# Substitutions in a nanobody against TusB

The target is the sulfurtransferase complex subunit TusB from a Thermoplasmata archaeon.

Target sequence: MNLLYQIKRSPYISRDLEHILIVAREGSHILLYQDAVLAAAVTEENRLWLERLTMAGVTPHVLDEDLRARGVTKLLDGIDVINYSGWVDLVAEFQPVSC

Starting nanobody, numbered sequentially along the chain: QVQLVETGGGLVQTGGSLRLSCKASGRPGDILVMGWFRQAPGKERDFVAKIQASSGSTTYADSVKGRFTISRDNASNMVYLLMNNLKPEDTAVYYCAALFPEPGPNGGPVVLIYWGQGTQVTVSS

Predicted starting complex, target first:
Amino acid sequence: MNLLYQIKRSPYISRDLEHILIVAREGSHILLYQDAVLAAAVTEENRLWLERLTMAGVTPHVLDEDLRARGVTKLLDGIDVINYSGWVDLVAEFQPVSC
Amino acid sequence: QVQLVETGGGLVQTGGSLRLSCKASGRPGDILVMGWFRQAPGKERDFVAKIQASSGSTTYADSVKGRFTISRDNASNMVYLLMNNLKPEDTAVYYCAALFPEPGPNGGPVVLIYWGQGTQVTVSS
Repeated sequence: MNLLYQIKRSPYISRDLEHILIVAREGSHILLYQDAVLAAAVTEENRLWLERLTMAGVTPHVLDEDLRARGVTKLLDGIDVINYSGWVDLVAEFQPVSC
Repeated sequence: QVQLVETGGGLVQTGGSLRLSCKASGRPGDILVMGWFRQAPGKERDFVAKIQASSGSTTYADSVKGRFTISRDNASNMVYLLMNNLKPEDTAVYYCAALFPEPGPNGGPVVLIYWGQGTQVTVSS
């Protein structure tokens, strides 16, 4: 069963995203929520991270509620924006792992 | 710690074909994934295709499925992109890419992406 990595910490204070790139198998998913949604903003560093995820075969999702709460309005192309119903759907299909 | 060199770009008419090649050197045995991205003028760099080093499993962007074929020669660490039925929207600089493990700041591993210099593909109408 493919894993869903649930990531809540900011990329500016945590190395969760680097760890994901090491351990994740092709077909894995990630969900960015809480402060982790900052990894979805348009920056060169975040674009490079997304390119690495694409090569690794990992599908990123981001929680819309937490983007709105933090005022993140310009997002990288290629990240699936979901609500809580979408999160329930992911947990129904994939094995959740908290980071 | 890995170097990538692309060849095979050029000018071709709509409906034509090209084959891109990428040679990996340095420590190519440690490469996890090889692939191709492309960047059209004024646009972000977009994924095209990738191949897993260990399994040979391939993945394609939707825009190129059925027209492009990625392949790898295991012995030489060469990666090829056969591009058939080319369209003007395929015009871009094509970059070879490799996903490669490196030692990180605390001694633990990180996974980086390495890029070739790029090769221009121009599809004329």

All structures and binding effects here are model predictions, and experiments might show something different.

## Variant 1

The nanobody's glutamine 52 goes to asparagine, leucine 99 to tryptophan, proline 109 to valine and valine 111 to methionine. Gln52, in CDR2, hydrogen-bonds to target Glu26. In CDR3, Leu99 lies against target Arg52, Met55 and Ala56, Pro109 against Ile22, and Val111 against Leu21 and Ile22.

The combination is predicted to be severely damaging. No reliable complex emerges, though crowding by the tryptophan is one possible cause.

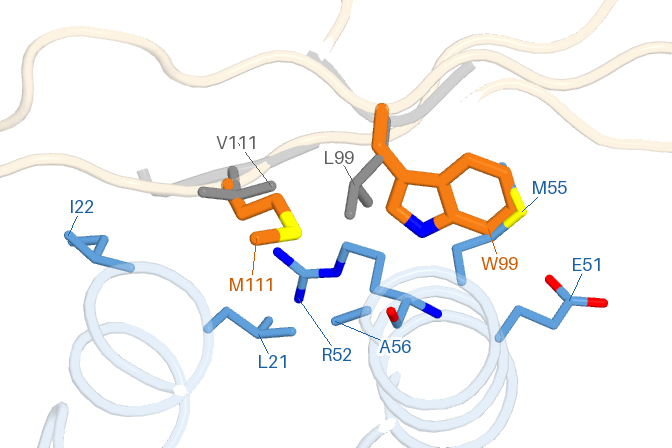
Valine 111 to methionine and leucine 99 to tryptophan, overlaid near target Leu21, Ile22 and Met55, with old side chains gray, new ones orange and target residues blue. Here and below, any dashes link polar atoms that lie close in one sampled model; the text goes by what most predictions agree on, which may be fewer bonds.

## Variant 2

Here lysine 50 goes to tryptophan, asparagine 106 to lysine and proline 109 to glutamate. Lys50, in CDR2, forms a salt bridge with target Glu26 and contacts Met55, while Asn106 grazes target Arg15 and Pro109 covers Ile22.

Severe damage is predicted. The nanobody docks differently, with Trp50 on target Tyr84, Ser85 and Val88 and Glu109 paired with target Lys8. Losing both a charge pair and a nonpolar contact probably undermines the original pose.

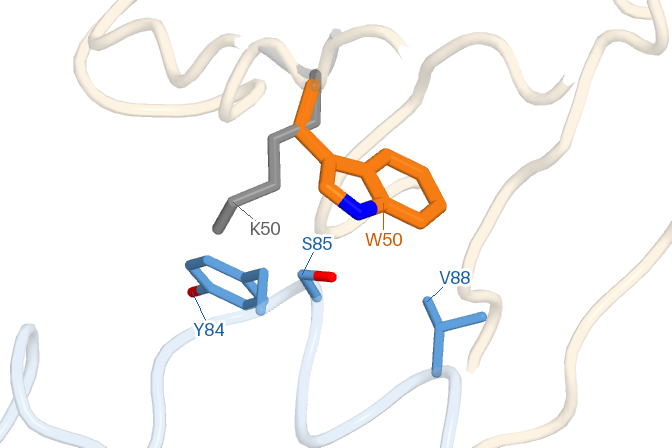
Lysine 50 to tryptophan, overlaid beside target Tyr84, Ser85 and Val88.

## Variant 3

Within CDR3, leucine 99 goes to phenylalanine, proline 109 to tyrosine and valine 110 to asparagine. The first two rest on the target around Met55 and Ile22, and Val110 only brushes target Glu18 and Ile22.

This set is predicted to be very damaging, and its docking is unresolved. Aromatic rings may be too bulky here.

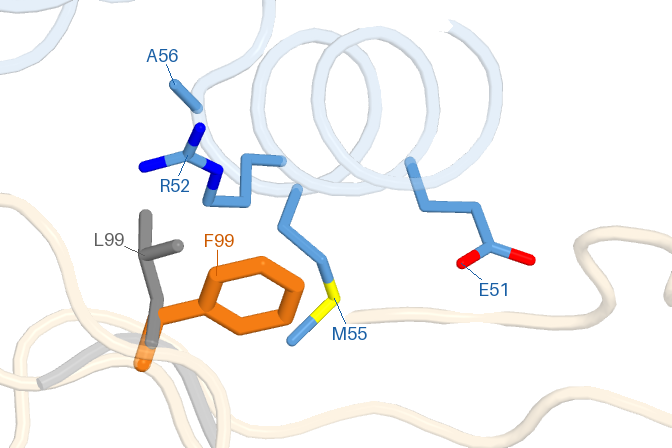
Leucine 99 to phenylalanine, overlaid near target Arg52, Met55 and Ala56.

## Variant 4

The substitutions are leucine 32 to arginine and valine 33 to serine in CDR1, and isoleucine 113 to leucine in CDR3. Leu32 has no lasting contact, Val33 touches target Met55, and Ile113 lies on target Glu51 and Arg52.

The variant is predicted to be advantageous and becomes the parent. Arg32 and Ser33 hydrogen-bond to the target backbone at Leu21 and Met55 respectively, and Leu113 extends its packing to Met55. Nanobody Ser57 gains a hydrogen bond to target Glu26, while Gln52 trades its own for packing and Lys50 loses one to the Met55 backbone. The gain may come from the new bonds, the wider packing or both.

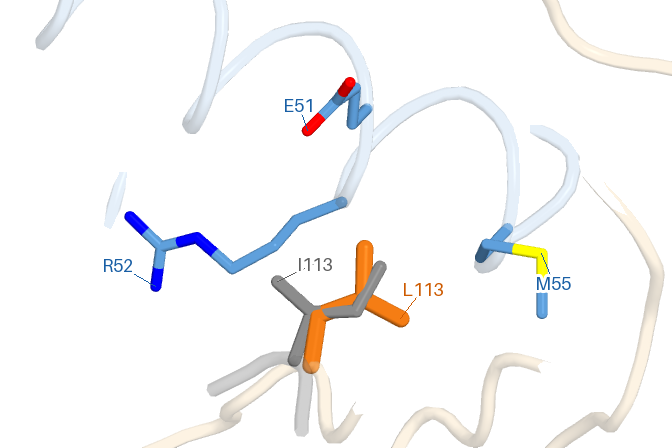
Isoleucine 113 to leucine, beside target Glu51, Arg52 and Met55.

## Variant 5

In CDR3, phenylalanine 100 goes to valine, glycine 108 to arginine, leucine 112 to proline and leucine 113 to methionine. Phe100 and Gly108 have no stable partners, Leu112 skims target Arg52, and Leu113 covers target Glu51, Arg52 and Met55.

Together they are predicted to be advantageous, and this variant takes over as parent. The contacts are essentially unchanged and do not explain why. Proline might stiffen the loop, or flexible methionine might fit more closely.

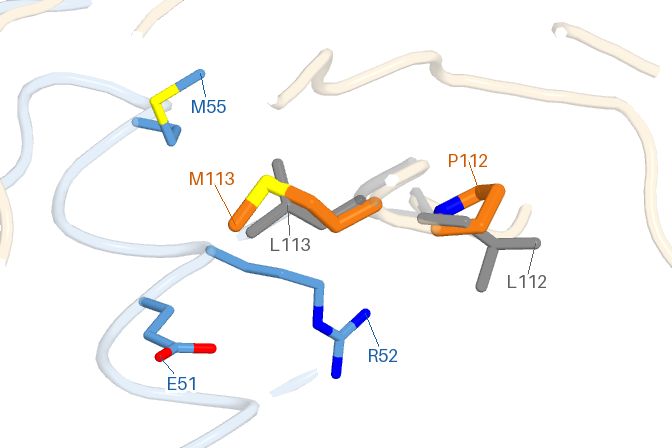
Leucine 113 to methionine and leucine 112 to proline, near target Glu51, Arg52 and Met55.

## Variant 6

Aspartate 30 goes to asparagine, serine 33 to threonine, glutamine 52 to arginine and methionine 113 back to leucine. Asp30 has no regular partner, Ser33 and Met113 both meet target Met55, and Gln52 leans on target Glu26.

The result is predicted to be damaging. Thr33 and Leu113 preserve their predecessors' contacts, and Arg52 forms a salt bridge with target Glu26. However, Ser57 loses its bond to that glutamate and nanobody Arg108 approaches the like-charged target Arg15, which may outweigh the new bridge.

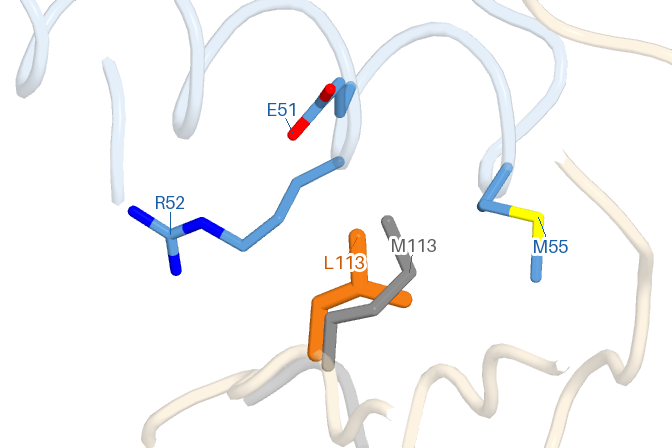
Methionine 113 to leucine, beside target Glu51, Arg52 and Met55.

## Variant 7

This variant takes methionine 34 to phenylalanine, glycine 35 to asparagine, proline 109 to isoleucine and valine 111 to leucine. The CDR1 pair lightly touches target Met55, and the CDR3 pair covers target Leu21 and Ile22.

The prediction is heavily damaging, with no dependable pose. Every side chain grows, so crowding is plausible.

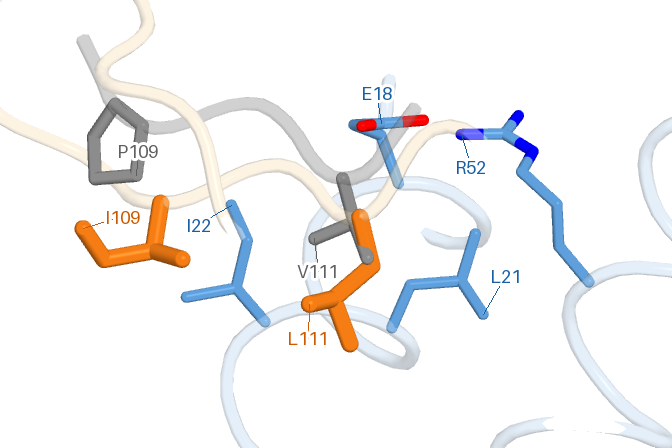
Valine 111 to leucine and proline 109 to isoleucine, overlaid near target Leu21 and Ile22.

## Variant 8

Arginine 32 goes to tryptophan, proline 109 to phenylalanine and methionine 113 to phenylalanine. Arg32 bonds to the target's Leu21 backbone and rests on Ala56, Pro109 sits on Ile22, and Met113 spans Glu51, Arg52 and Met55.

These rings are predicted to be strongly damaging. Trp32 reaches target Ile22 and Phe113 keeps the same partners, but Phe109 hardly meets Ile22. Val111 also loses its backbone hydrogen bond to target Arg52, suggesting that CDR3 is less well seated.

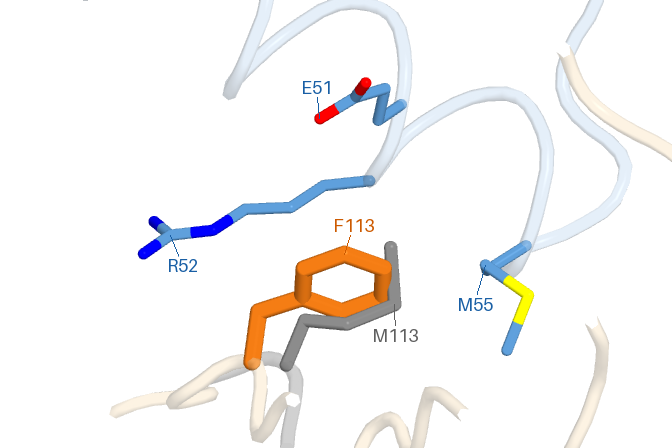
Methionine 113 to phenylalanine, beside target Glu51, Arg52 and Met55.

## Variant 9

Arginine 32 returns to leucine, alongside serine 57 to histidine and valine 110 to asparagine. Arg32 engages target Leu21 and Ala56, Ser57 bonds to target Glu26, and Val110 has no persistent contact.

The changes are predicted to be tolerated, with no clear gain, so the parent stays. Leu32 and Asn110 make no lasting contacts, while His57 both bonds to and packs against Glu26. Either Arg32 contributes little or the histidine makes up for its loss.

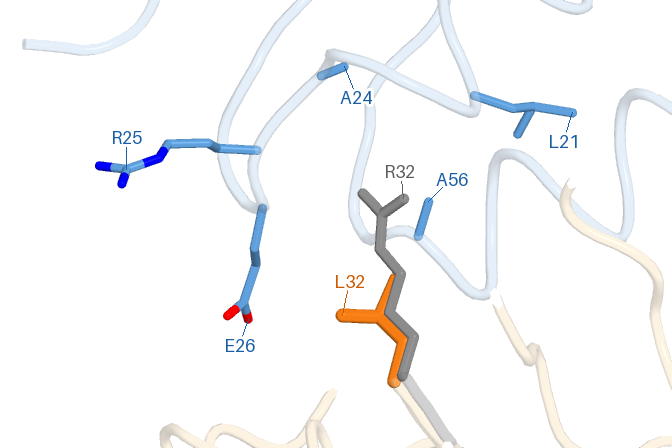
Arginine 32 to leucine, near target Leu21, Glu26 and Ala56.

## Variant 10

Serine 33 goes to asparagine, serine 55 to arginine and alanine 98 to valine. Ser33 bonds to the backbone of target Met55, Ala98 grazes that residue, and Ser55, in CDR2, bonds to target Glu26.

A severely damaging effect is predicted, and the model cannot place the nanobody reliably. Arginine complements Glu26 in charge, but these positions may lack room for larger residues.

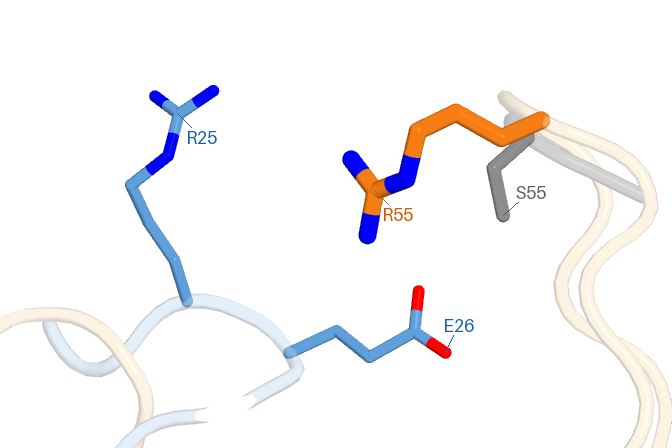
Serine 55 to arginine, overlaid near target Arg25 and Glu26.

## Variant 11

The substitutions are glycine 35 to leucine, glutamine 52 to tryptophan and valine 111 to glutamate. Gly35 just reaches target Met55, Gln52 rests on Glu26, and Val111 lies on Leu21 and Ile22.

They are predicted to be highly damaging, leaving no trustworthy complex. Added bulk and a charge facing nonpolar residues are both possible causes.

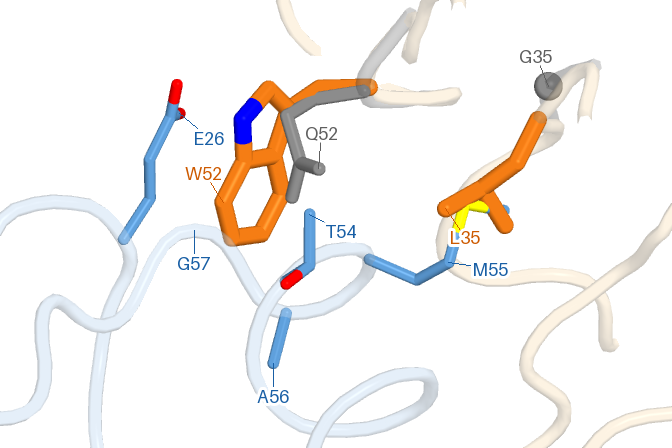
Glutamine 52 to tryptophan and glycine 35 to leucine, overlaid near target Glu26, Thr54 and Met55.

## Variant 12

Serine 33 reverts to valine, with lysine 50 to arginine and leucine 99 to methionine. All three touch target Met55, with Ser33 bonding to its backbone and Lys50 also pairing with target Glu26.

This variant is predicted to be damaging. Arg50 keeps the salt bridge and bonds to the target's Thr54 backbone, Met99 keeps leucine's partners, and Val110 gains contact with target Glu18. Val33 has no hydroxyl to bond with Met55, a plausible but unisolated cause of the decline.

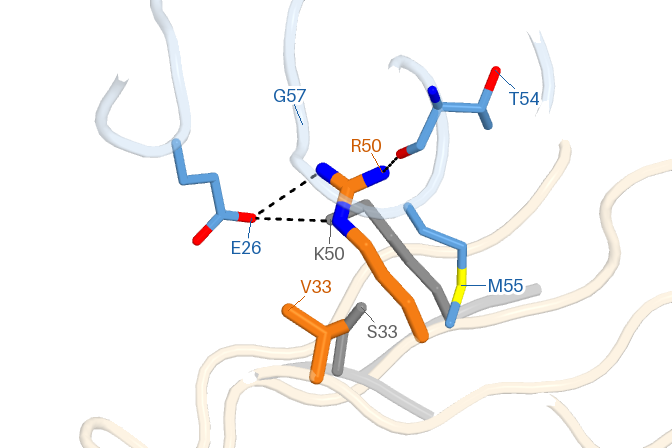
Lysine 50 to arginine and serine 33 to valine, near target Glu26, Thr54 and Met55.

## Variant 13

Arginine 32 goes to histidine, glutamine 52 to lysine, leucine 99 to phenylalanine and proline 112 to alanine. On the target, Arg32 meets Leu21 and Ala56, Gln52 meets Glu26, Leu99 covers Arg52, Met55 and Ala56, and Pro112 skims Arg52.

The set is predicted to be very damaging. The pose changes, putting His32 on target Val88 and Asp89, Lys52 in a salt bridge with Asp89, and Phe99 on target Ala92. As in variant 3, phenylalanine may fit the original site poorly.

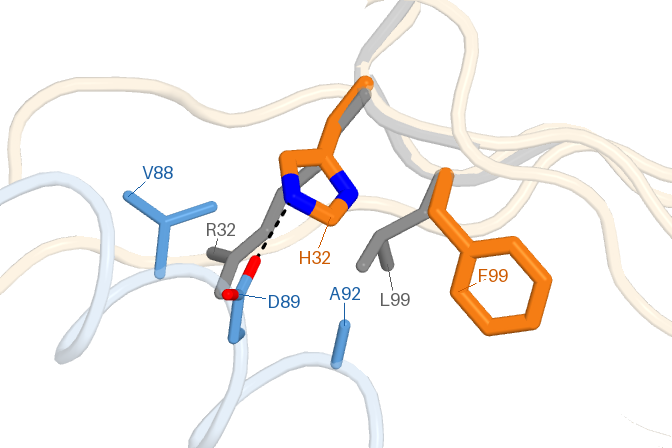
Arginine 32 to histidine and leucine 99 to phenylalanine, overlaid beside target Val88, Asp89 and Ala92.

## Variant 14

Here arginine 32 goes to glutamate, glycine 35 to aspartate, serine 57 to threonine and valine 110 to proline. Arg32 bonds to target Leu21, Gly35 borders Met55, Ser57 bonds to Glu26, and Val110 has no fixed partner.

Severe damage is predicted, with docking left uncertain. The new acids may be poorly suited to a site containing target Glu26 and Met55.

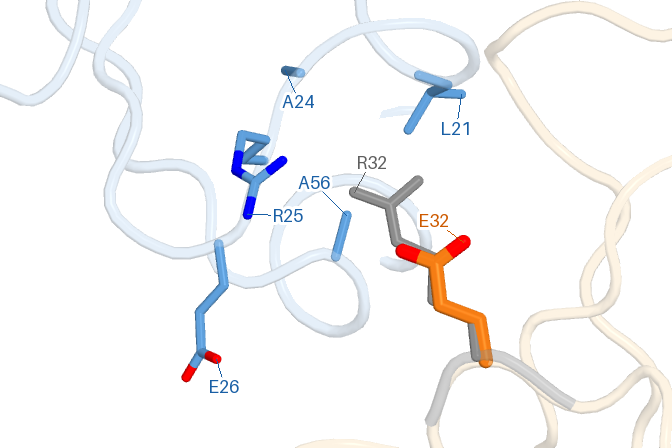
Arginine 32 to glutamate, overlaid near target Leu21, Glu26 and Ala56.

## Variant 15

Arginine 32 goes to threonine, leucine 99 to alanine, proline 109 to arginine and valine 110 to phenylalanine. Arg32 and Leu99 share target Ala56, Leu99 also covers Arg52 and Met55, Pro109 touches Ile22, and Val110 is largely free.

The outcome is predicted to be strongly damaging. Arg109 still meets target Ile22 and Phe110 reaches Glu18, but Thr32 disengages and Ala99 only grazes Met55. Met113 loses target Glu51, and Arg108 nears target Arg15. Thinner central packing probably contributes.

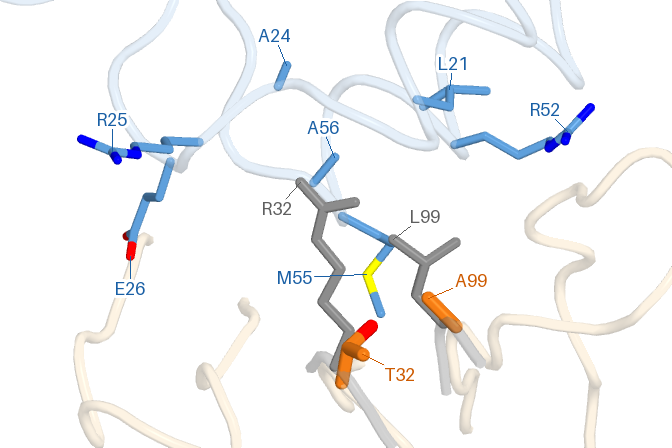
Leucine 99 to alanine and arginine 32 to threonine, near target Leu21, Arg52, Met55 and Ala56.

## Variant 16

The changes are arginine 32 to glutamate, lysine 50 to glycine, serine 57 to aspartate and alanine 97 to valine. Arg32 engages target Leu21 and Ala56, Lys50 and Ser57 engage Glu26, and Ala97 brushes Met55.

They are predicted to be damaging. Val97 and framework Phe47 gain packing on target Met55, but Glu32 retains only a slight touch on Ala56. The salt bridge disappears and Asp57 sits beside target Glu26, so attraction likely gives way to repulsion.

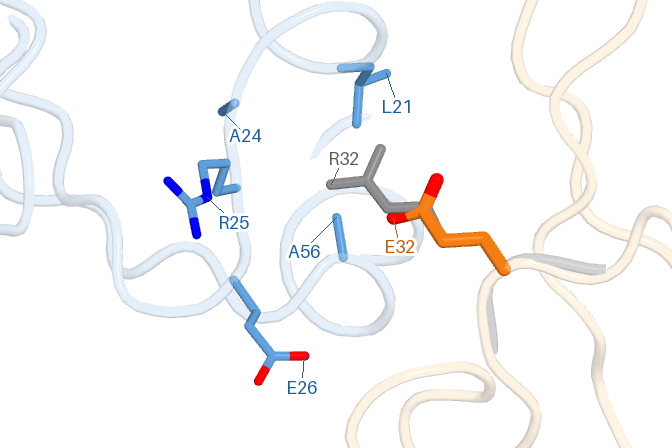
Arginine 32 to glutamate, near target Leu21, Glu26 and Ala56.

## Variant 17

Serine 57 goes to glutamate, valine 110 to isoleucine and valine 111 to phenylalanine. Ser57 bonds to target Glu26, Val110 has no regular contact, and Val111 covers target Leu21 and Ile22 while its backbone bonds to Arg52.

The model predicts a damaging effect. Glu57 brings like charge to Glu26, and Ile110 stays unengaged. Phe111 keeps the packing but loses the backbone bond, and Met113 leaves target Glu51. Both repulsion and a shifted loop could contribute.

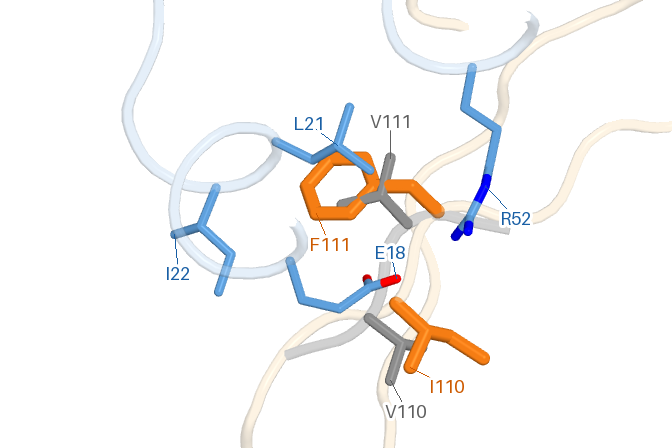
Valine 111 to phenylalanine and valine 110 to isoleucine, near target Leu21, Ile22 and Arg52.

## Variant 18

Lysine 50 goes to glutamate, valine 111 to isoleucine and methionine 113 to phenylalanine. Lys50 pairs with target Glu26, Val111 contacts Leu21, Ile22 and Arg52, and Met113 lies across Glu51, Arg52 and Met55.

This combination is predicted to be severely damaging. Glu50 only skims target Thr54 and Met55, and both the salt bridge and Ser57's bond to Glu26 vanish. Ile111 and Phe113 keep their packing, but the backbone bond to target Arg52 is lost. The charge reversal is a likely contributor.

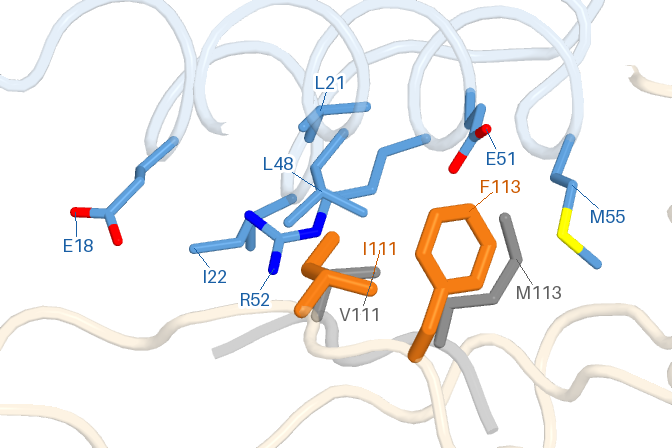
Methionine 113 to phenylalanine and valine 111 to isoleucine, near target Leu21, Ile22, Arg52 and Met55.

## The final design and what TusB favors

The best design is variant 5, which has a confidently modelled interface and is predicted to bind far better than the start. It carries Arg32 and Ser33 from variant 4, plus Val100, Arg108, Pro112 and Met113.

Final sequence: QVQLVETGGGLVQTGGSLRLSCKASGRPGDIRSMGWFRQAPGKERDFVAKIQASSGSTTYADSVKGRFTISRDNASNMVYLLMNNLKPEDTAVYYCAALVPEPGPNGRPVVPMYWGQGTQVTVSS

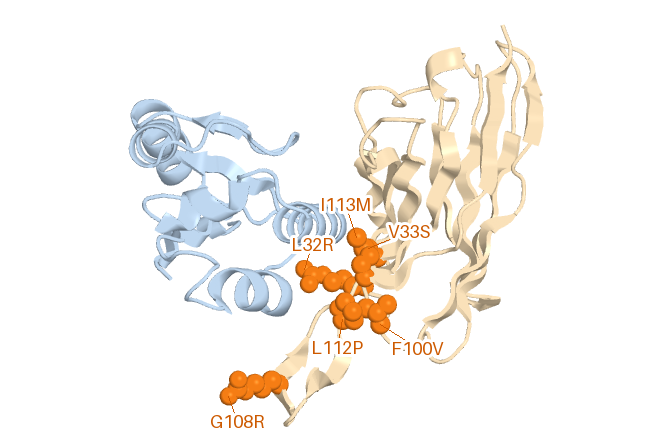
The whole final complex, with the target pale blue, the nanobody pale orange and side chains that differ from the start as orange spheres.

Since substitutions always come in groups, preferences at single positions are inferences. The predictions favor medium-sized nonpolar side chains, Leu99 and Met113, on the target helix around Arg52 and Met55, with small, hydroxyl-bearing Ser33 bonding to the Met55 backbone. Compact Pro109 and Val111 suit target Leu21 and Ile22, with the Val111 backbone bonded to Arg52. Arg32 adds a bond to target Leu21 but appears replaceable.

Target Glu26 favors positively charged Lys50 and neutral hydrogen-bond donors, namely serine at 55 and serine or histidine at 57. The framework, never varied, supplies Phe37, Phe47 and Trp115 for packing, and salt bridges from Glu44 to target Arg47 and from Arg45 to target Glu51.

The predictions argue against acids at nanobody positions 50 and 57, aromatic rings at 99, 109, 111 or 113, shrinking Leu99, and adding a side chain at Gly35. Every variant that replaces Lys50, Leu99, Pro109 or Val111 is predicted to bind worse than its parent.